Side-chain swaps in a nanobody against a Paenibacillus DUF3303 protein

The starting design is a 119-residue nanobody aimed at a DUF3303 domain-containing protein from Paenibacillus. All structures and effects on binding here are computed, not measured.

Target: MYACMMEYRIEDKHREEYLDWLRQLAETHPQAILYEGTDQHGLFVEVWPASTAEEAQRIQDAARAGAAPWRELTVWTGGKINAWSFRRLT

Starting design: QVQLVESGGGLVQPGGSLRLSCAASGFTLDGFTMYWVRQAPGKGPEWLSHMRWKTGKKKYTDSVKGRFTISRDNAKNTLYLQMNSLKPDDTAVYYCVADDLFTIGLSYWGQGTQVTVSS

Predicted complex (target, then binder):
Amino acid sequence: MYACMMEYRIEDKHREEYLDWLRQLAETHPQAILYEGTDQHGLFVEVWPASTAEEAQRIQDAARAGAAPWRELTVWTGGKINAWSFRRLT
Amino acid sequence: QVQLVESGGGLVQPGGSLRLSCAASGFTLDGFTMYWVRQAPGKGPEWLSHMRWKTGKKKYTDSVKGRFTISRDNAKNTLYLQMNSLKPDDTAVYYCVADDLFTIGLSYWGQGTQVTVSS
């Protein structure tokens, strides 16, 4: 079991548009686990489970490149999305 | 065979108008978000507008808001960009892009159409 994790900040002026996009993401990719920060304003995290290291890497590469489905997101984050791949230890 | 083909570019005077078309063949667009993106010489790509095909929901970047209109014709499987009040700064190659909503990283690109705004 593997995962790709990504984080980014969304300014309040983009929040409503971002949450609309996030609802679509949840419909098309229900496997993604989506968090809003409770301690840092405007911080969001996506956790994408993957069956293989190659799948996690593919997700990481697509997110970093601002490819589908993250293309709309790059408008609100100013281009770059931080993403990393992980192997589950437990 | 999946293709996107842009047309409608050309030379136009400042203040003029053009309508770009992007015809899709070999697939239906229901599961896609469609984009117009342009690239001027020496600059990075600028993502101007998009439309979620199924719902018709559309967005624009600030630089074209009020001047450009994205639209579609479902029967013709065609996306449009109506460009009004054109400026020299709008000179670029314009591309149509289809992002698959379900397959991570899957996008189709047209070959582009040149728009030149010059006196």
């Amino acid at each position: 079991m593997y995962a790709c994790m990504m984080e980014y900040r969304i300014e309040d002026k983009h929040r409503e548009e971002y949450l609309d996009w996030l609802r679509q993401l949840a419909e098309t990719h229900p496997q993604a686990i989506l968090y809003e920060g409770t301690d840092q304003h405007g911080l969001f995290v996506e956790v994408w489970p993957a069956s293989t290291a190659e799948e996690a890497q593919r997700i990481q590469d697509a997110a970093r490149a601002g490819a589908a489905p993250w293309r709309e997101l790059t408008v609100w984050t100013g281009g770059k999305i931080n993403a990393w791949s992980f192997r589950r230890l437990t | 065979q999946v293709q996107l083909v842009e047309s409608g570019g050309g030379l136009v005077q400042p203040g003029g108008s053009l309508r770009l078309s992007c015809a899709a063949s070999g697939f239906t667009l229901d599961g896609f978000t469609m984009y117009w993106v342009r690239q001027a010489p020496g600059k990075g790509p600028e993502w101007l507008s998009h439309m979620r095909w199924k719902t018709g929901k559309k967005k624009y970047t600030d630089s074209v808001k009020g001047r450009f209109t994205i639209s579609r014709d479902n029967a013709k499987n065609t996306l449009y960009l109506q460009m009004n009040s054109l400026k020299p700064d709008d000179t670029a190659v314009y591309y149509c892009v289809a992002d698959d909503l379900f397959t991570i990283g899957l996008s189709y690109w047209g070959q582009g159409t040149q728009v030149t705004v010059s006196s």

Numbering runs sequentially along each chain, not by an antibody scheme. The binder's CDR2 lies against a target helix bearing Glu17, Asp20 and Gln24, while CDR3 reaches Thr28, His29, Trp48 and the stretch from Ala68 to Arg71. Binder residues from CDR1, CDR2 and the framework also meet the target's Arg71 and Glu72. Each trial alters the working design, the best so far, and is compared with it.

Trial 1 combines Y35R and D99W. The binder's Tyr35, in CDR1, rests on the target's Arg71 and hydrogen-bonds to the Glu72 backbone. Asp99, in CDR3, touches Ala68 and forms a salt bridge with Arg71. What the pair produces is far weaker predicted binding, with no reliable pose. Adding a positive charge near Arg71 while removing a negative one is a plausible cause, though the swaps cannot be separated.

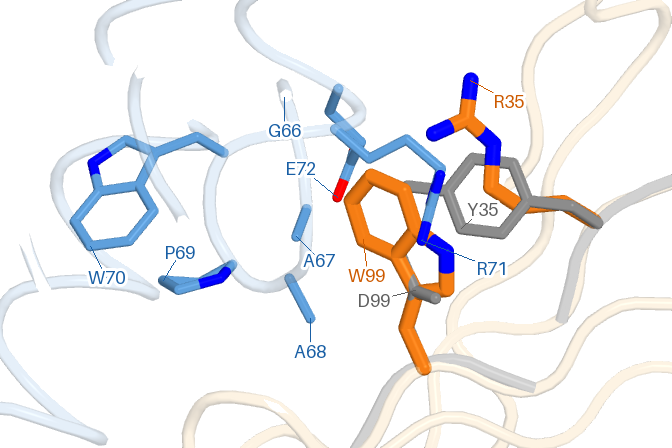
Y35R and D99W laid onto the earlier pose near target Ala68, Arg71 and Glu72, with old side chains gray, new ones orange and target residues blue. Throughout, dashed lines are the polar contacts of just the one model drawn; the discussion ignores those that don't recur across predictions.

Trial 2 pairs D99Q, at the same Arg71 salt bridge, with F102Q, where the CDR3 phenylalanine leans on the target's Thr28. The prediction: a far poorer binder than the working design. Again the model finds no convincing placement. Glutamine supplies neither the charge nor the aromatic surface, and either loss could matter.

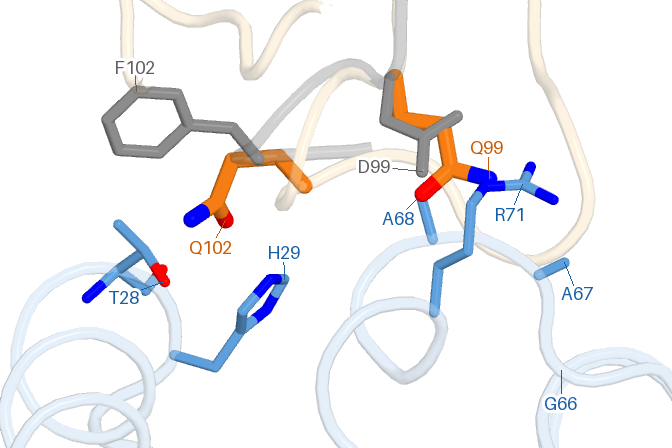
D99Q and F102Q laid onto the earlier pose near target Thr28, His29, Ala68 and Arg71.

Trial 3 makes L101W and S107D in CDR3. Leu101 holds the target's His29 through a backbone hydrogen bond, and Ser107 hydrogen-bonds to Arg71. The pair is predicted to be favorable for binding, and both swaps enter the working design. Trp101 keeps the backbone bond and spreads over the target's Trp21, Gln24, Leu25 and Pro69, a largely nonpolar patch that should suit a broad ring. Asp107 forms a salt bridge with Arg71, and the binder's Arg52 and Trp53 gain contacts too. Either swap may contribute.

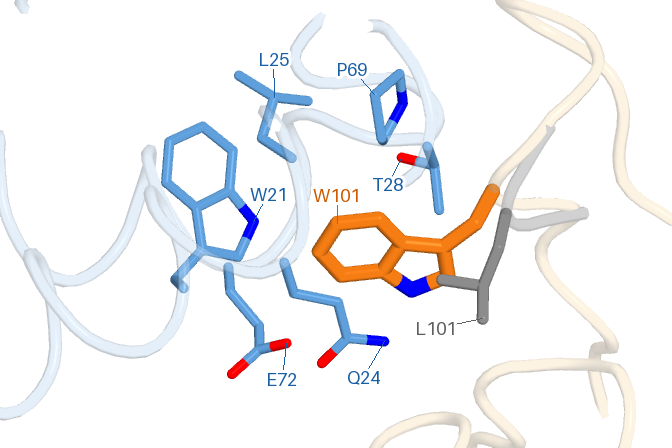
L101W among target Trp21, Gln24, Leu25 and Pro69.

Trial 4 tries F32Y and W101I. Phe32, in CDR1, has no lasting contact with the target, whereas Trp101 covers the Trp21 patch. After these swaps, the binder is predicted to bind more loosely, and the working design stands. Tyr32 also stays clear of the target. Ile101 retains the His29 bond but packs only against Thr28, so the vacated patch is the likelier cause.

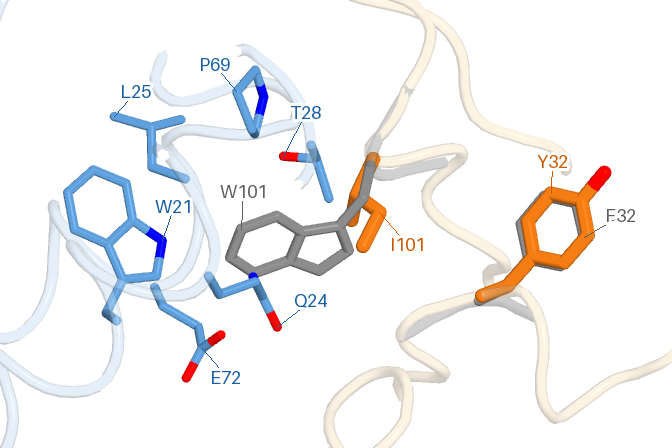
W101I and F32Y, with target Trp21, Gln24, Leu25, Thr28 and Pro69.

Trial 5 is G105A. This CDR3 glycine makes a backbone-to-backbone hydrogen bond with the target's Ala68. In terms of predicted binding, the swap makes the binder superior to the working design, and it is carried forward. Alanine makes the same bond and nothing new, so contacts do not explain the gain. A residue less flexible than glycine may steady the loop.

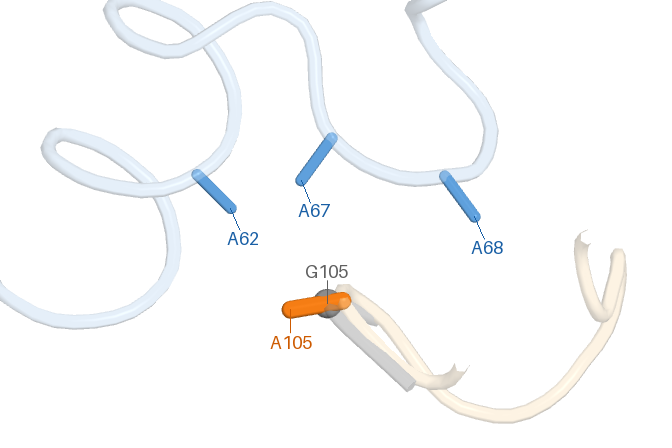
G105A beside target Ala62, Ala67 and Ala68.

Trial 6 makes W53L and K59A in CDR2. Trp53 by now has no persistent target contact, while Lys59 lies against the target's Glu17 in a salt bridge. Relative to the working design, the pair makes the predicted interaction stronger, and both swaps are kept. Neither new residue holds on to the target. However, the binder's Thr33 now hydrogen-bonds to Glu72, Tyr35 regains a lapsed bond to the Glu72 backbone, and Lys54 settles on Gln24. A small reseating may outweigh the lost salt bridge, though which swap drives it is unknown.

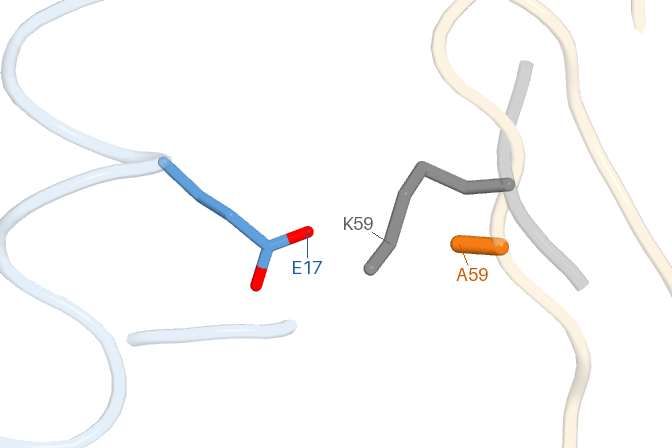
K59A opposite target Glu17.

Trial 7 joins Y35N with I104L. Tyr35 spans the target's Arg71 and Glu72, and Ile104, in CDR3, nestles against Trp48 and Trp70. What these swaps yield is weaker predicted binding, so neither is kept. Leu104 adds contacts with His29, Ile59 and Pro69, but Asn35 only grazes Arg71 and loses the Glu72 bond. The shorter residue at 35 is the natural suspect, although leucine is not cleared.

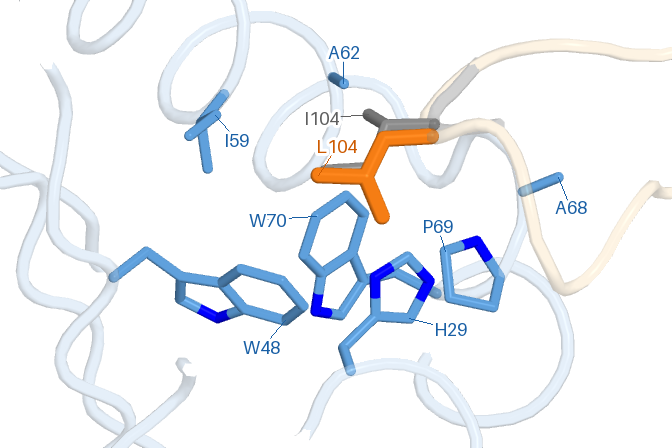
I104L among target His29, Trp48, Ile59, Pro69 and Trp70.

Trial 8 is D107E, lengthening an acid that pairs with the target's Arg71. The computed result: on par with the working design, which keeps Asp107. Glutamate forms the same salt bridge, suggesting that the flexible arginine accommodates either length.

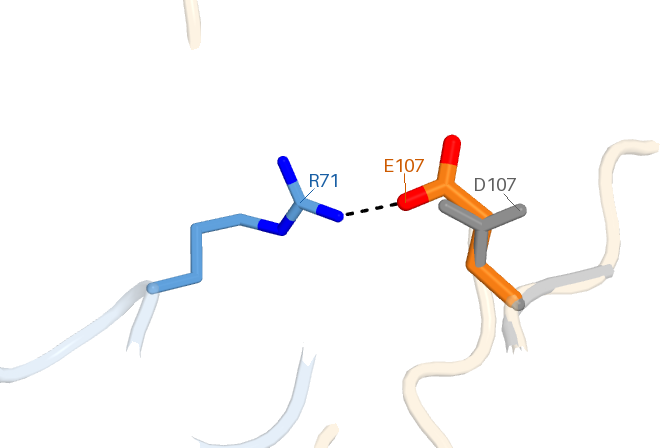
D107E next to target Arg71.

Trial 9 combines Y35I and D100N. Tyr35 engages the target's Arg71 and Glu72, while Asp100, in CDR3, merely brushes Ala68. The pair is predicted to be strongly unfavorable for binding and is dropped. Ile35 scarcely reaches Arg71 and has no hydroxyl for Glu72, and the binder's framework Trp47 trades Arg71 for Val75. Asn100 remains marginal. Weakened packing around Arg71 could explain the loss, but removing the charge at 100 may also count.

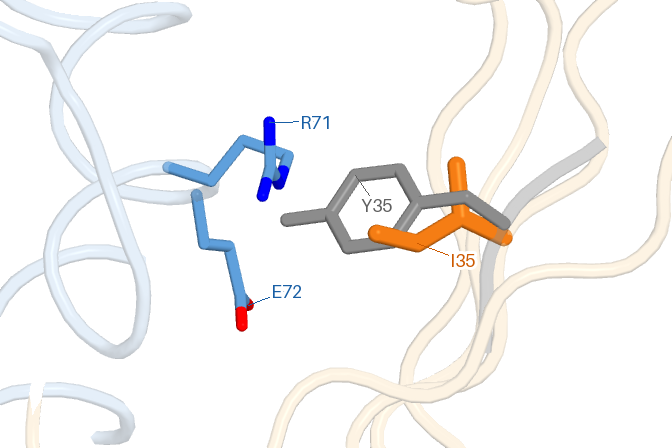
Y35I beside target Arg71 and Glu72.

Trial 10 is A105Y, at the residue whose backbone bonds to the target's Ala68. After this swap, the binder is expected to bind about as before, and Ala105 stays. Tyrosine preserves the bond and lays its ring against Arg58, Asp61, Ala62 and Ala67. There appears to be room here, but the added contact brings no clear predicted benefit.

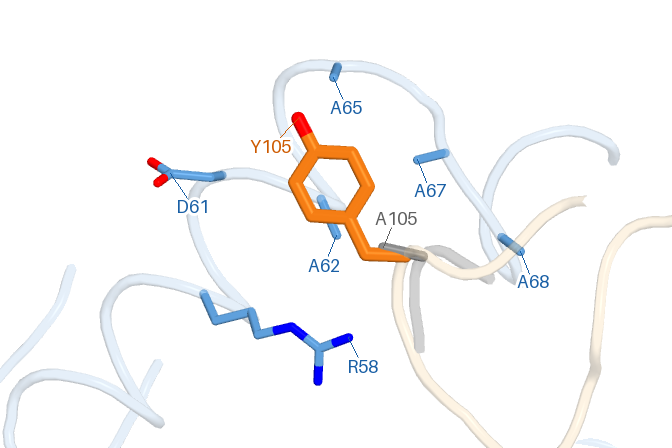
A105Y with target Arg58, Asp61, Ala62, Ala67 and Ala68.

Trial 11 makes K57R and D107N. Lys57, in CDR2, forms a salt bridge with the target's Asp20, as Asp107 does with Arg71. In modelled binding, the pair leaves the binder about level with the working design, and it is not adopted. Arg57 maintains the Asp20 bridge, while Asn107 hardly meets Arg71. The charge at 107 thus looks dispensable, unless Arg57 compensates for its loss.

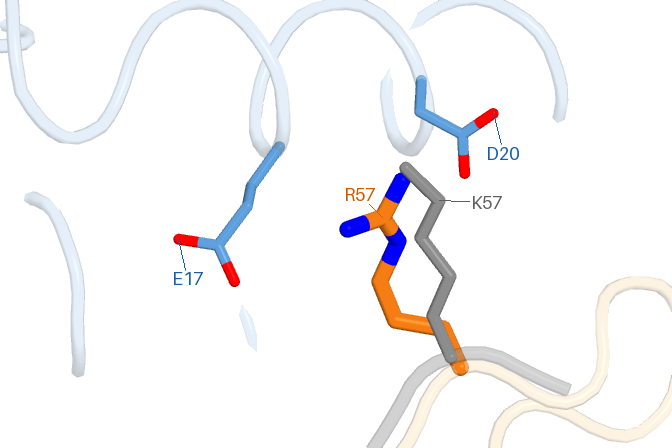
K57R near target Glu17 and Asp20.

Trial 12 takes Y35R alone, replacing the ring that lies on the target's Arg71 and bonds to Glu72. Relative to the working design, the modelled interaction is weaker, and Tyr35 stays. Arg35 still packs against Arg71, but it brings like charges together and gives up the Glu72 bond. That bond is missing with asparagine and isoleucine too, so repulsion is probably only part of the cost.

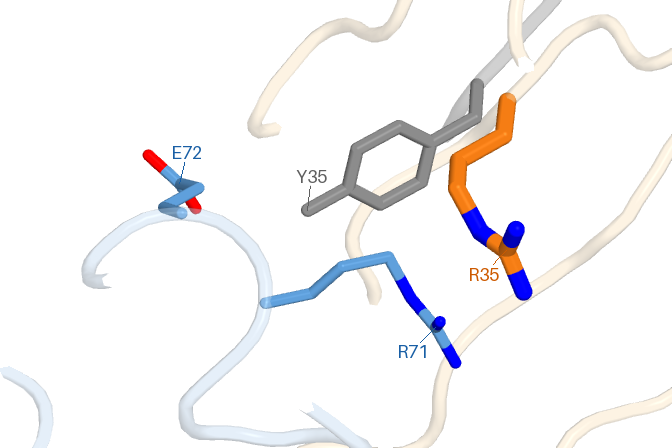
Y35R beside target Arg71 and Glu72.

Trial 13 takes W101I alone, removing the ring that covers the target's Trp21, Gln24, Leu25 and Pro69. What it produces is much weaker predicted binding, and it is discarded. Ile101 makes backbone bonds to Thr28 and His29 and touches Thr28, but abandons the patch. The binder's Thr33 also loses Glu72, and Lys54 lifts off Gln24. The tryptophan clearly matters in the model, apparently because a smaller hydrophobic residue cannot span this surface.

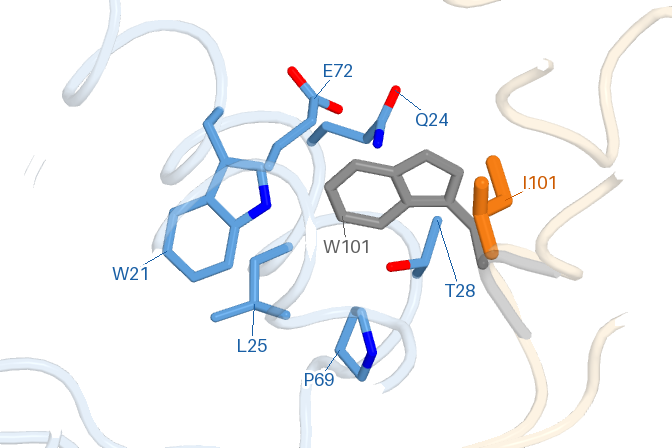
W101I with target Trp21, Gln24, Leu25, Thr28 and Pro69.

Trial 14 pairs Y35V with K54S. Tyr35 contacts the target's Arg71 and Glu72, and Lys54, in CDR2, lies along Gln24 and forms a salt bridge with Glu27. The predicted outcome: a much poorer binder than the working design, which is unchanged. Val35 touches Arg71 but cannot bond to Glu72 as tyrosine does. Ser54 hydrogen-bonds to Gln24 but forfeits the Glu27 bridge. Both losses may contribute.

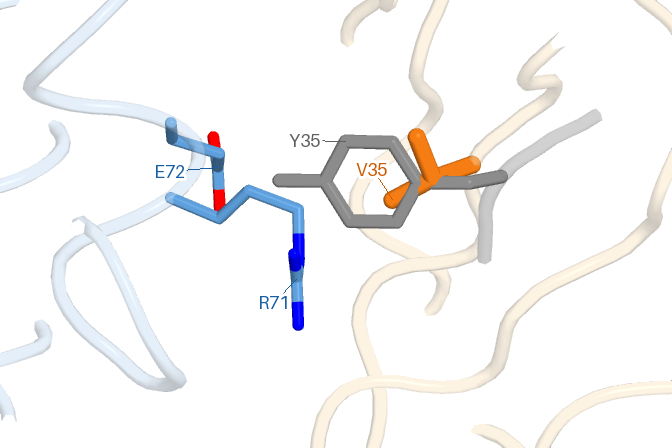
Y35V beside target Arg71 and Glu72.

Trial 15 makes F102L and A105L. Phe102 rests on the target's Thr28, and Ala105 holds the Ala68 backbone. The pair is predicted to be unfavorable for binding and is set aside. Leu105 keeps its backbone bond and reaches Ala62, but Leu102 only skims Thr28 and His29, and the binder's Thr33 and Arg52 lose contacts with Glu72. Since position 105 tolerates tyrosine, the missing ring at 102 seems the likelier cause.

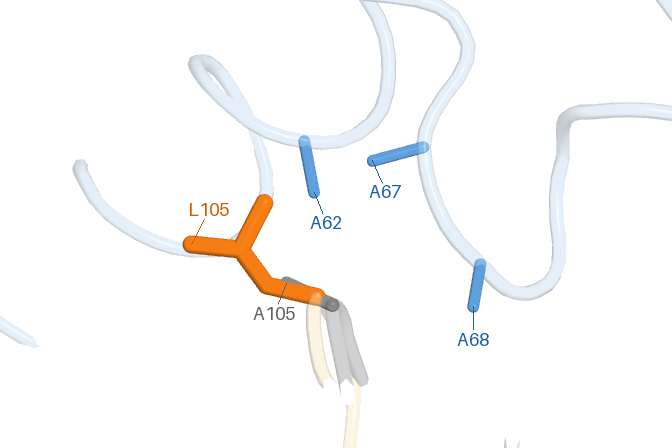
A105L near target Ala62, Ala67 and Ala68.

Trial 16 combines R52K and D99S. Arg52, in CDR2, packs against the target's Trp21, Gln24 and Glu72, with a hydrogen bond to Gln24 and a salt bridge to Glu72. Asp99 touches Ala68 and pairs with Arg71. After these swaps, the binder is predicted to bind far more loosely, and both are rejected. Lys52 retains only the salt bridge, and Ser99 offers Arg71 just a hydrogen bond. The binder's Thr33, Tyr35 and Lys54 lose contacts as well. Arginine's flat guanidinium and aspartate's charge may both be needed.

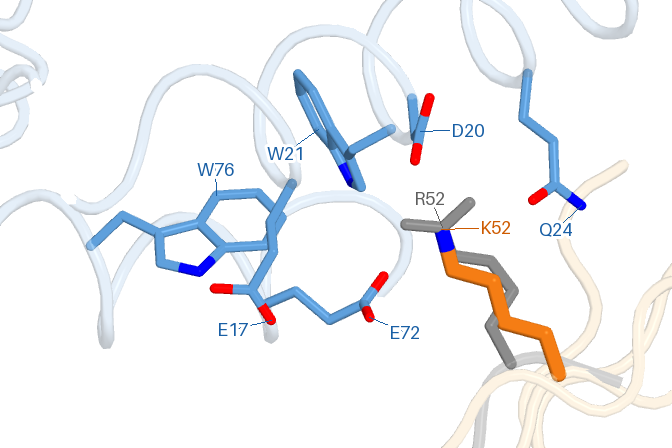
R52K among target Trp21, Gln24 and Glu72.

Trial 17 is I104G, removing the side chain that sits against the target's Trp48 and Trp70. In terms of computed binding, it makes the binder far inferior to the working design, so Ile104 stays. Gly104 makes only glancing contact with Ala68, and the pose shifts. The binder's His50 picks up Val75 and Trp76, while Arg52 leaves Trp21 and Lys54 leaves Gln24 and Glu27. Isoleucine seems to be a hydrophobic anchor that also positions the rest of the binder.

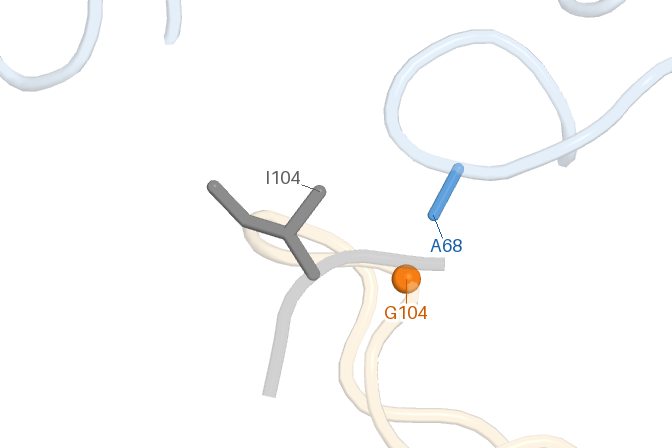
I104G near target Ala68, with the old binder laid onto the new pose.

The best design overall is the one reached in trial 6, carrying W53L, K59A, L101W, G105A and S107D. It is predicted to bind far better than the start, with a confidently modelled interface.

Final design: QVQLVESGGGLVQPGGSLRLSCAASGFTLDGFTMYWVRQAPGKGPEWLSHMRLKTGKKAYTDSVKGRFTISRDNAKNTLYLQMNSLKPDDTAVYYCVADDWFTIALDYWGQGTQVTVSS

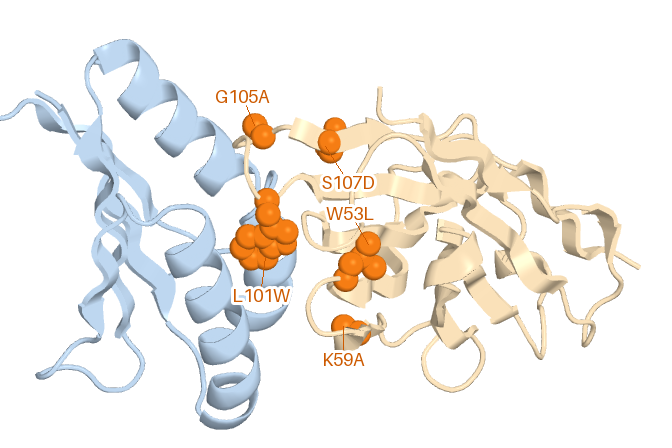
The whole final complex, with the target pale blue, the binder pale orange and side chains that differ from the start as orange spheres.

Against this target, the predictions favor a large aromatic at binder position 101 to cover the Trp21 patch, a hydrophobic side chain such as Ile104 against Trp48 and Trp70, and Tyr35 to rest on Arg71 while bonding to the Glu72 backbone. With evidence only from paired swaps, they also favor an acid at 99 for Arg71, arginine at 52 between Gln24 and Glu72, lysine at 54 for Glu27, and a ring at 102 over Thr28.

Elsewhere the modelled interface is more forgiving. Position 105 prefers alanine to glycine and accepts tyrosine, 57 appears to take either lysine or arginine, and 107 takes either acid and perhaps a neutral amide. The salt bridge to the target's Glu17 can be given up, at least alongside W53L. The predictions argue against shrinking the anchors at 101 and 104, replacing Tyr35 with a short or positive side chain, and removing the charge at 99.